User: The target is a CFEM domain-containing protein from Hypocreomycetidae.

Target sequence: MHLTAAIVAFCAIAVSAQDLGGLPECAKPCFIDNFPKSGCSNPNDYSCLCQSKNYIEAVTGCVVQKCQGTDLLDARQWAAEKCKAAGHPI

Starting nanobody, numbered sequentially rather than by an antibody scheme: EVQLVESGGGLVQTGDSLRLSCAASGSISDALLVAWFRQAPGKQRELVARVLNDGIINYADFAKVRFTISRDTAKQTVYLQMSSLRPEDTAVYYCAVLKGIHFYWGQGTQVTVSS

Backbone model:
């Protein structure tokens, strides 16, 4: 006798959250949406991300489109600081 | 590497016009962005106007009516035509070029608008 209740397990796909604290809001989609171009497996691996020319160029092009004024410069500075800390200054 | 040299700044009166020039030492034809920024004493550097590589031009709100950015790709030069100048336009004006992933900046040209 098999007591099977068909319970549909609702598994929310856990999206790996990229840590973007301090980044201007206009730039956040640029980092998130272009992650697939990075060739990296971990969205918080800045050693990998900062060596991905495709990712850096895609993010840069996106940020210039979506950000202006101080946000553009702040996003650039944020990325420069992350990559410097990861040992791969851009 | 691109070196940028701004010129055309100076002391002017409220209501005057000025044309700023930015000469590049190398090609800026492949730049993702060419732009003018300004920095007033005690303030953060802010965008004035920019031209993207697709030809789209954006202006800061304070500049939309009074300022015009242009470029001459044959001369590797970027211009900012400023009209109806006001004391609050007083700042150091910087030319900037985004080439690849690197910003290149000039040393700036001072614009001072007396009341």
């Amino acid at each position: 006798m098999h007591l099977t209740a068909a319970i549909v397990a609702f598994c929310a796909i856990a999206v790996s959250a990229q840590d973007l604290g301090g980044l201007p809001e206009c730039a956040k989609p640029c980092f998130i949406d272009n992650f697939p171009k990075s060739g990296c497996s971990n969205p918080n691996d800045y050693s990998c991300l900062c060596q991905s020319k495709n990712y850096i160029e895609a993010v840069t092009g996106c940020v210039v489109q979506k950000c202006q004024g101080t946000d553009l410069l702040d996003a650039r500075q944020w990325a420069a600081e992350k990559c410097k800390a990861a040992g791969h200054p851009i | 590497e691109v070196q940028l040299v701004e010129s055309g700044g100076g002391l002017v009166q409220t209501g005057d016009s000025l044309r700023l020039s930015c000469a590049a030492s190398g090609s800026i034809s492949d730049a993702l962005l060419v732009a003018w920024f300004r920095q007033a004493p005690g303030k953060q550097r802010e965008l004035v106007a920019r031209v993207l590589n697709d030809g789209i031009i954006n202006y800061a709100d304070f500049a939309k009516v009074r300022f015009t950015i242009s470029r001459d790709t044959a001369k590797q030069t970027v211009y900012l035509q400023m009209s109806s100048l006001r004391p609050e336009d007083t700042a150091v004006y910087y030319c900037a070029v985004l080439k690849g992933i690197h910003f290149y900046w000039g040393q700036g040209t001072q614009v001072t608008v007396s009341s």

Model: All structures and effects on binding here are a model's predictions, with no measurement behind them.

User: How do the nanobody mutations Asn58Gly + Phe103Glu affect the favourability of binding?

Model: It is predicted to fall sharply. In the starting design, Phe103 in CDR3 rests against the target's Leu72 and Arg76, while Asn58 in CDR2 only grazes its Gln68. The variant cannot be placed reliably on the target. Putting a charge beside a leucine may be costly, but glycine could also loosen CDR2. The starting design remains the baseline, the best so far.

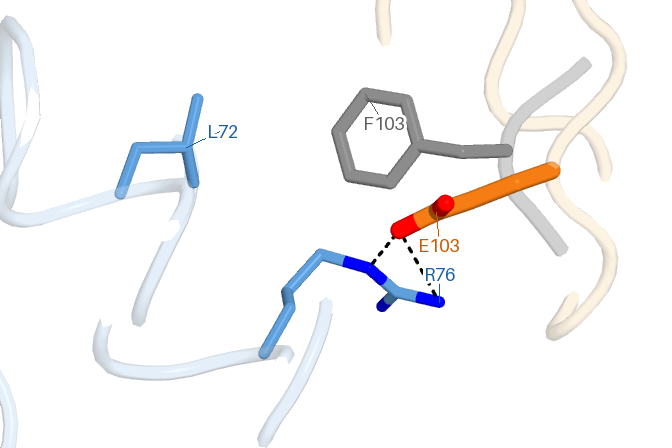
Phe103Glu beside Leu72 and Arg76, with the old side chain gray, the new one orange and target residues blue. These views use one predicted model apiece and draw its polar contacts as dashes; only those that persist from model to model count as bonds in the text.

User: Does Leu33Val sacrifice binding strength?

Model: No, predicted strength is preserved. This CDR1 residue touches the target's Val64 as either leucine or valine, so a slightly smaller hydrophobic side chain seems sufficient. With no gain, the baseline keeps Leu33.

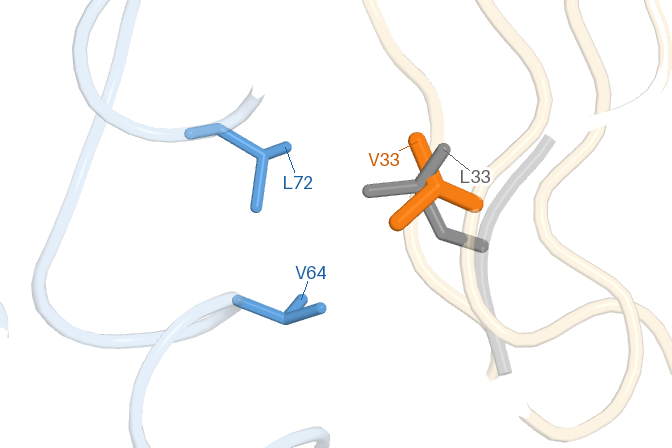
Leu33Val near the target's Val64 and Leu72.

User: Would Asp54Glu + Leu98Arg make a stronger or a weaker candidate?

Model: Much weaker, the model suggests, and it finds no dependable binding arrangement. Asp54 in CDR2 only brushes the target's Gln65, whereas Leu98 in CDR3 sits against its Thr60. Replacing a nonpolar contact with a long, charged side chain is the likelier problem, though the mutations are not separated. Neither is kept.

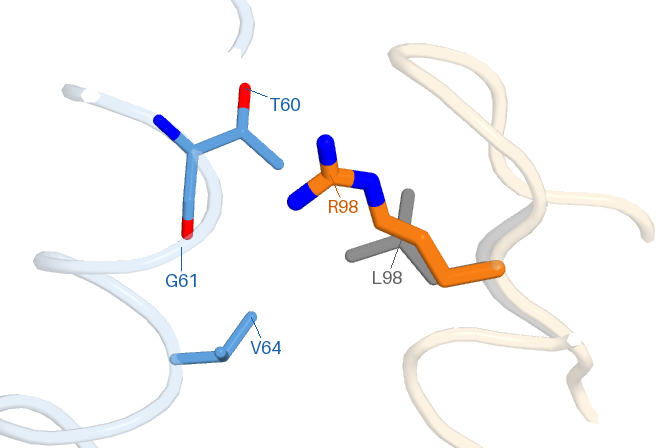
Leu98Arg overlaid on the earlier design's pose, with the target's Thr60, Gly61 and Val64.

User: Does Arg50Trp + Leu98Val bind less or more avidly than the baseline?

Model: Far less avidly, by prediction. Arg50 in CDR2 hydrogen-bonds to the target's backbone at Val64 and Cys67, where a helix ends. Helix ends expose carbonyl oxygens that suit arginine's several donors, and tryptophan has just one. Valine also shortens the side chain that meets the target's Thr60. Either could explain why no convincing complex emerges, and both are dropped.

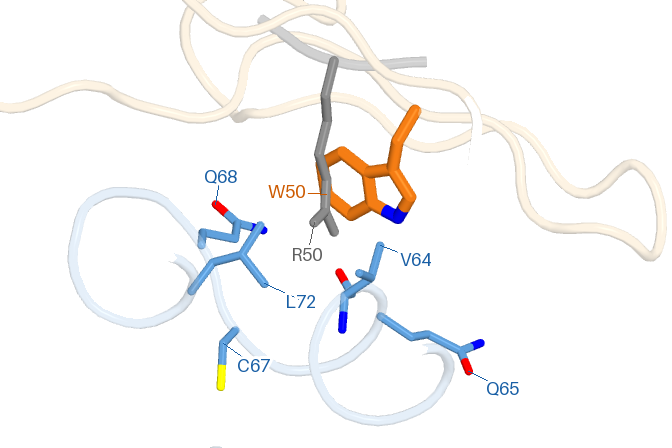
Arg50Trp with the target's Val64, Gln65, Cys67, Gln68 and Leu72.

User: In what direction, if any, would Ile101Val move binding?

Model: Predicted binding stays put. Ile101 in CDR3 touches the target's Ile56, Glu57 and Ile90, and its backbone hydrogen-bonds to Arg76. Valine retains only the Ile56 contact and that bond, which suggests the other two contacts add little. Ile101 stays.

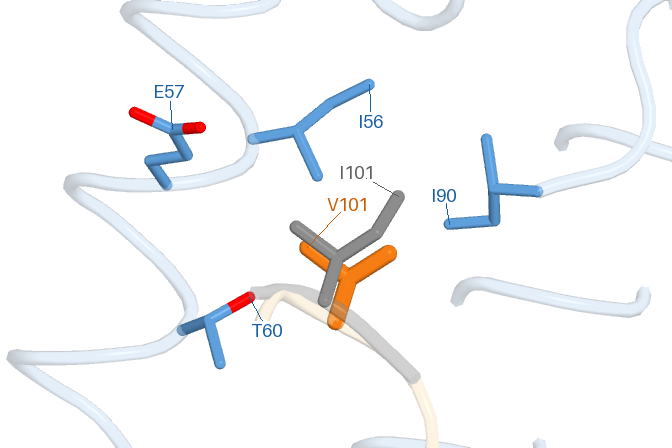
Ile101Val among the target's Ile56, Glu57, Thr60 and Ile90.

User: What does Leu32Phe do to the favourability of binding?

Model: It goes down in the prediction. Leu32 in CDR1 lies against the target's Thr60, and with phenylalanine the nanobody's position becomes uncertain. A rigid ring may be hard to accommodate so close to the target's helix. The baseline is unchanged.

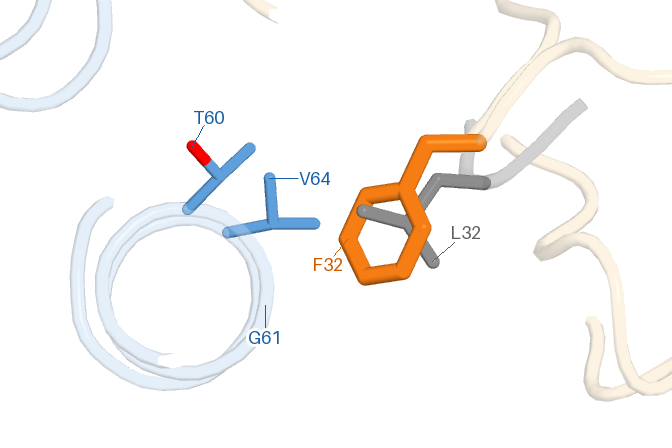
Leu32Phe beside the target's Thr60, Gly61 and Val64.

User: Is any strength sacrificed with Leu32Thr + Phe103Met?

Model: No, predicted strength improves greatly, and this becomes the baseline. Thr32 gives up leucine's contact with the target's Thr60 and only skims Val64. Met103 keeps the contact with Arg76 but leaves Leu72.

The gains appear in the nanobody's framework: Phe37 meets the target's Leu72, Gln44 hydrogen-bonds to Asp74, and Leu47 forms a backbone-to-backbone hydrogen bond with Gly69. A smaller residue at 32 and a more flexible one at 103 may let the framework settle closer, but neither can be credited alone.

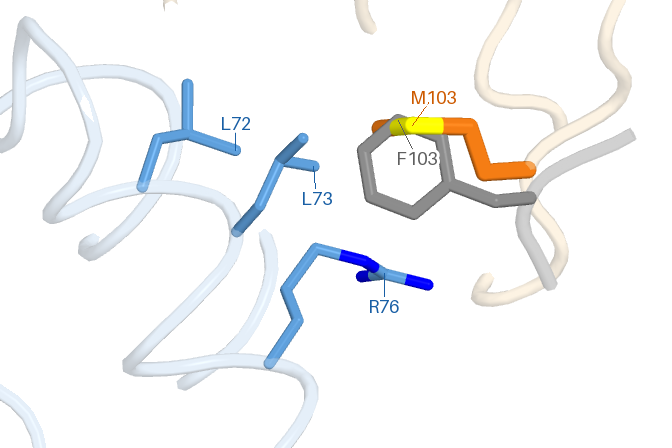
Phe103Met with the target's Leu72, Leu73 and Arg76.

User: Is Ile101Pro a stronger or a weaker candidate?

Model: Far weaker, it seems, with no trustworthy complex predicted. In the baseline, Ile101 touches the target's Ile56 and Glu57 and bonds through its backbone to Arg76. Valine preserves that bond, whereas proline restricts backbone shape and may pull CDR3 out of the geometry it requires. The mutation is discarded.

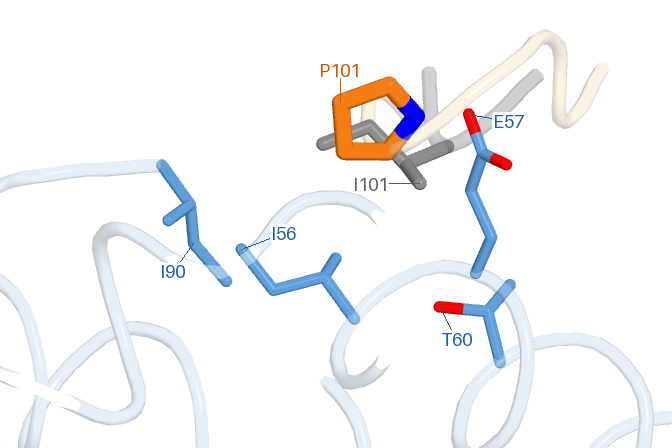
Ile101Pro near the target's Ile56, Glu57, Thr60 and Ile90.

User: Would Arg50Tyr bind less or more avidly than the baseline?

Model: Much less avidly, according to the model, which cannot settle on a placement. Arg50 now hydrogen-bonds to the target's backbone at Val64, Gln65 and Cys67, and also leans against Gln65. Tyrosine's lone hydroxyl is unlikely to replace that network. As a single mutation, this points directly to the importance of Arg50, which stays.

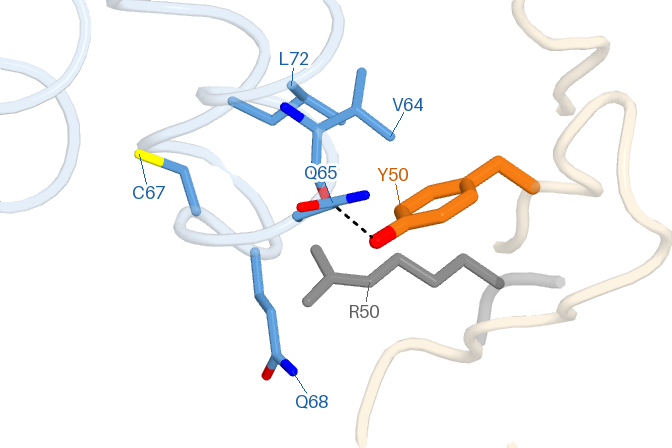
Arg50Tyr with the target's Val64, Gln65, Cys67, Gln68 and Leu72.

User: Which way, if any, does Asn58Lys move binding?

Model: Upward, in the prediction. Asn58 has no lasting contact with the target in this baseline, while lysine reaches the backbone of Gln65 and forms a hydrogen bond. Its length and positive charge plausibly suit the same helix end that Arg50 engages. Lys58 joins the baseline.

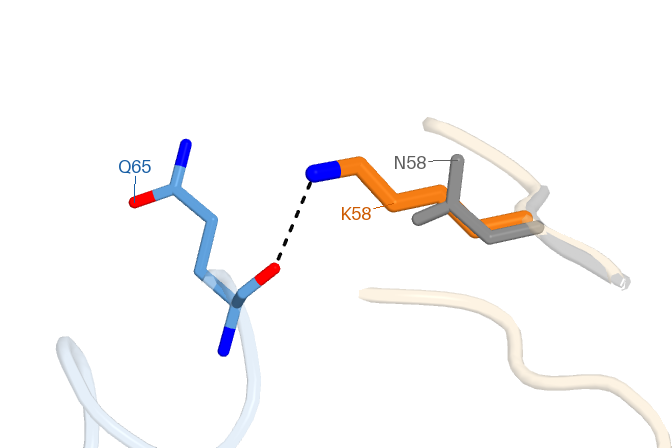
Asn58Lys beside the target's Gln65.

User: How is the favourability of binding affected by Asn53Lys?

Model: It is predicted to go up, and Lys53 is carried forward. Neither asparagine nor lysine at this CDR2 position makes a persistent contact with the target, so the contacts do not explain the gain.

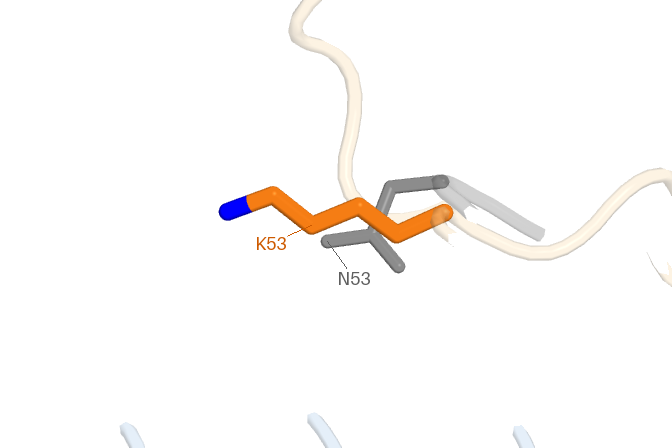
Asn53Lys, with no target residue near enough to be drawn.

User: Does Thr32Phe give up binding strength?

Model: Yes, predicted strength is sacrificed. Thr32 lightly touches the target's Gly61 and Val64, and phenylalanine makes equally faint contact with Thr60 and Val64. Meanwhile, the nanobody's Arg50 loses its bond to the Gln65 backbone. Phenylalanine fares worse than both leucine and threonine here, suggesting that its bulk disturbs the fit without adding useful packing. Thr32 stays.

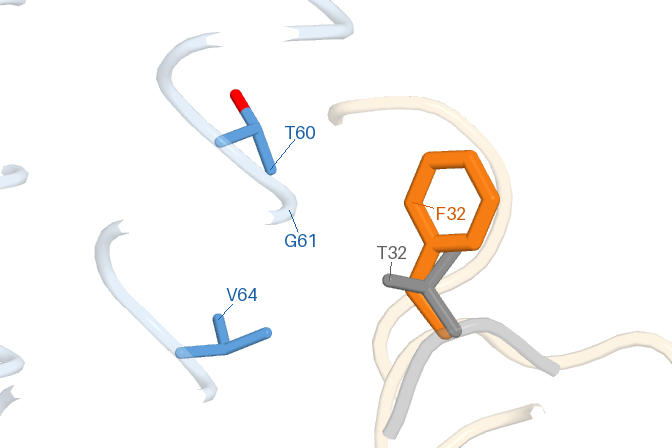
Thr32Phe near the target's Thr60, Gly61 and Val64.

User: Would Leu98Ile be a stronger or a weaker candidate?

Model: Neither; it is modelled as about equivalent. Leu98 touches the target's Thr60 and Val64, while isoleucine touches Thr60 and Arg76. The nanobody's Met103 gains contact with Leu73, and Arg50 loses its bond to Gln65. These shifts appear to balance, so losing that one bond need not be harmful. The baseline keeps Leu98.

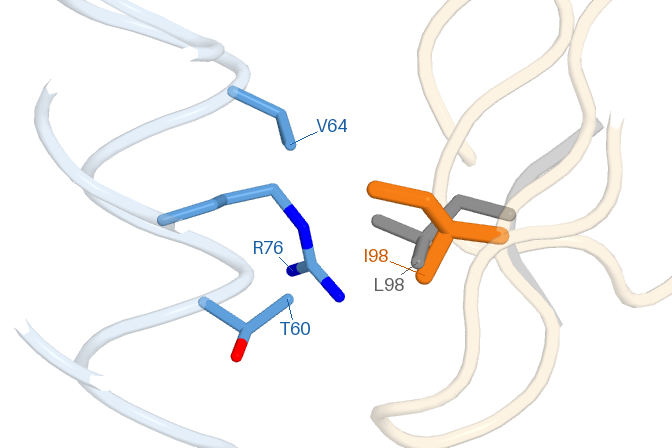
Leu98Ile with the target's Thr60, Val64 and Arg76.

User: Is binding less or more avid with Leu52Ile + Tyr59Arg?

Model: Less avid, the model predicts. Both positions are in CDR2. Leu52 covers the target's Val64 and Gln65, but isoleucine reaches only Gln65. Tyr59's faint contact with Gln68 disappears with arginine, and the bond from Arg50 to Gln65 goes too. Isoleucine's earlier branching may spoil the fit over Val64, although the mutation at 59 could also be responsible. Neither is adopted.

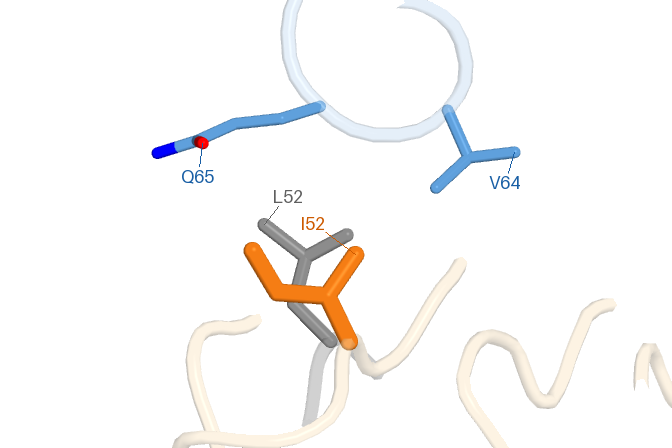
Leu52Ile against the target's Val64 and Gln65.

User: In what direction, if any, does Arg50Ser + Leu98Trp shift binding?

Model: Steeply downward, by prediction. Serine merely grazes the target's Val64, forfeiting all of Arg50's bonds to the backbone. Trp98 keeps Thr60 and trades Val64 for Arg76. Elsewhere, the nanobody's Thr32 gains contact with Thr60, Phe37 with Leu72, and Lys58 bonds to the Val64 backbone, but Gln44 loses Asp74 and Ile101 loses Glu57.

The new contacts evidently fail to compensate. Losing arginine is a likely cause, given the other mutations at 50, though tryptophan may contribute. The baseline stands.

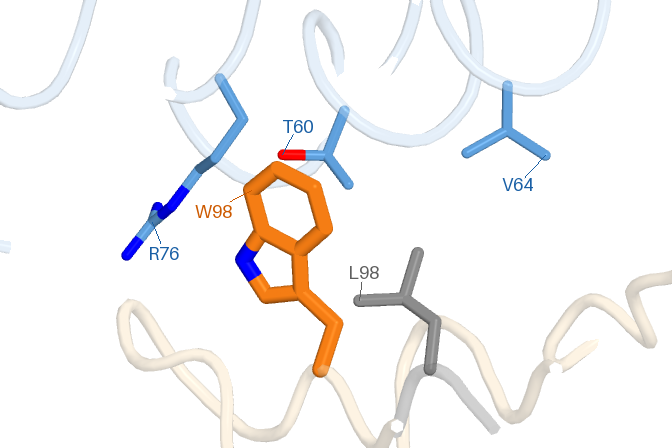
Leu98Trp with the target's Thr60, Val64 and Arg76.

User: How favourable is binding after Leu33Phe + Tyr59Trp?

Model: Predicted favourability drops sharply, and the complex is no longer well defined. Both side chains grow: Leu33 sits against the target's Val64, while Tyr59 just brushes Gln68. Since valine is tolerated at 33, a ring there may cause crowding, but tryptophan's share is unknown. Both are left out.

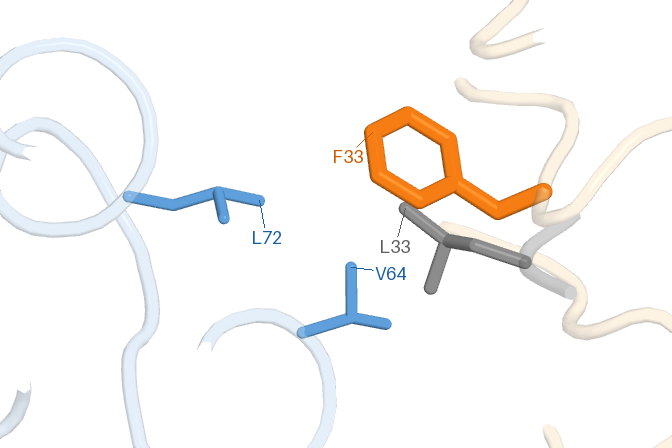
Leu33Phe near the target's Val64 and Leu72.

User: Does Lys58Phe + Met103Phe sacrifice strength?

Model: Yes, a great deal in the prediction. Phe58 trades lysine's hydrogen bond to the target's Gln65 for contact with Gln68. Phe103 regains Leu72 while keeping Arg76. However, the nanobody's Arg50 loses its bond to Cys67, and Leu52 comes away from Val64. The rings may gain local packing at the expense of the hold on the helix end, though their effects cannot be separated. Lys58 and Met103 remain.

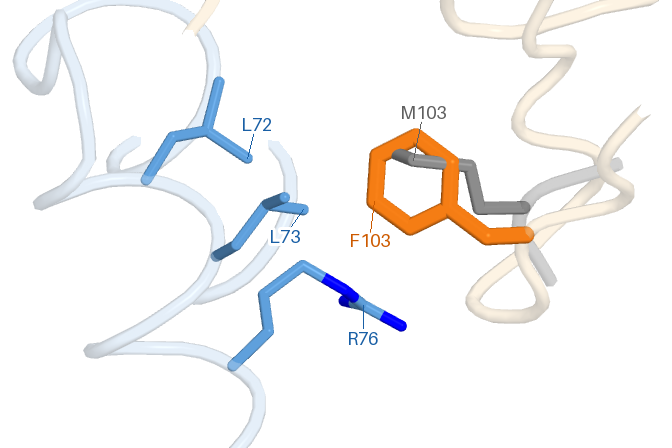
Met103Phe with the target's Leu72, Leu73 and Arg76.

User: Does Leu33Pro make a stronger or a weaker candidate?

Model: A much weaker one, it seems. Leu33 contacts the target's Val64, but the proline variant has no credible predicted placement. Valine's result argues against smaller size alone as the cause, so proline may be distorting the CDR1 backbone. Leu33 stays.

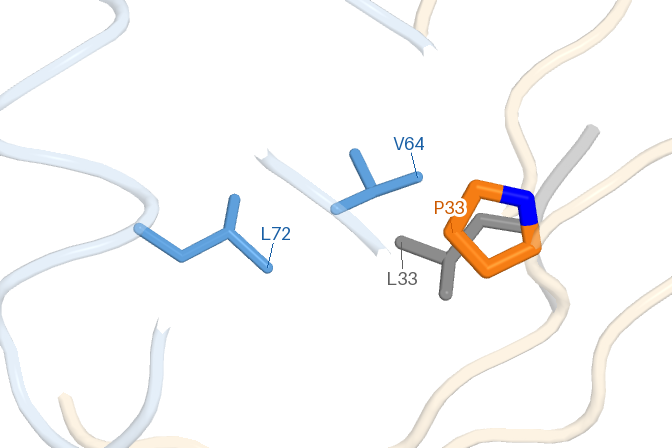
Leu33Pro overlaid on the earlier design's pose, with the target's Val64 and Leu72.

User: Which design is best overall?

Model: The one carrying Leu32Thr + Asn53Lys + Asn58Lys + Phe103Met. It is predicted to bind far better than the starting nanobody, and its interface is modelled with confidence.

Its sequence is: EVQLVESGGGLVQTGDSLRLSCAASGSISDATLVAWFRQAPGKQRELVARVLKDGIIKYADFAKVRFTISRDTAKQTVYLQMSSLRPEDTAVYYCAVLKGIHMYWGQGTQVTVSS

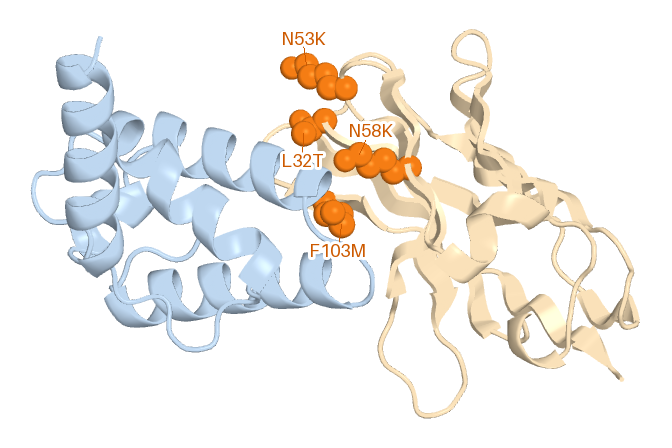
The whole final complex, with the target pale blue, the nanobody pale orange and side chains that differ from the start as orange spheres.

User: What does this target want from a binder?

Model: The predictions favour long, positively charged hydrogen-bond donors at the target's helix end: Arg50 for the backbone of Val64, Gln65 and Cys67, and Lys58 for that of Gln65. Along that helix they favour medium-sized aliphatic side chains, with Leu33, Leu52 and Leu98 around the target's Val64, Leu98 also on Thr60, and Ile101 on Ile56 and Glu57. Valine serves about as well at 33 or 101, as does isoleucine at 98.

The target's next helix is held by CDR3 and the framework. Its Arg76 meets Met103 and the backbone of Ile101, its Leu73 meets Phe37, Arg45 and Trp105, and its Asp74 bonds to Gln44. In the preceding loop, the target's Gly69 pairs with the backbone of Leu47. Small Thr32 and flexible Met103 are favoured as a pair, and Lys53 helps for reasons the contacts leave open.

The predictions argue against replacing Arg50, putting proline at 33 or 101, or placing phenylalanine at 32. More tentatively, because the evidence comes from paired mutations, they disfavour charge at 98 or 103 and aromatic rings at 33, 58 or 98.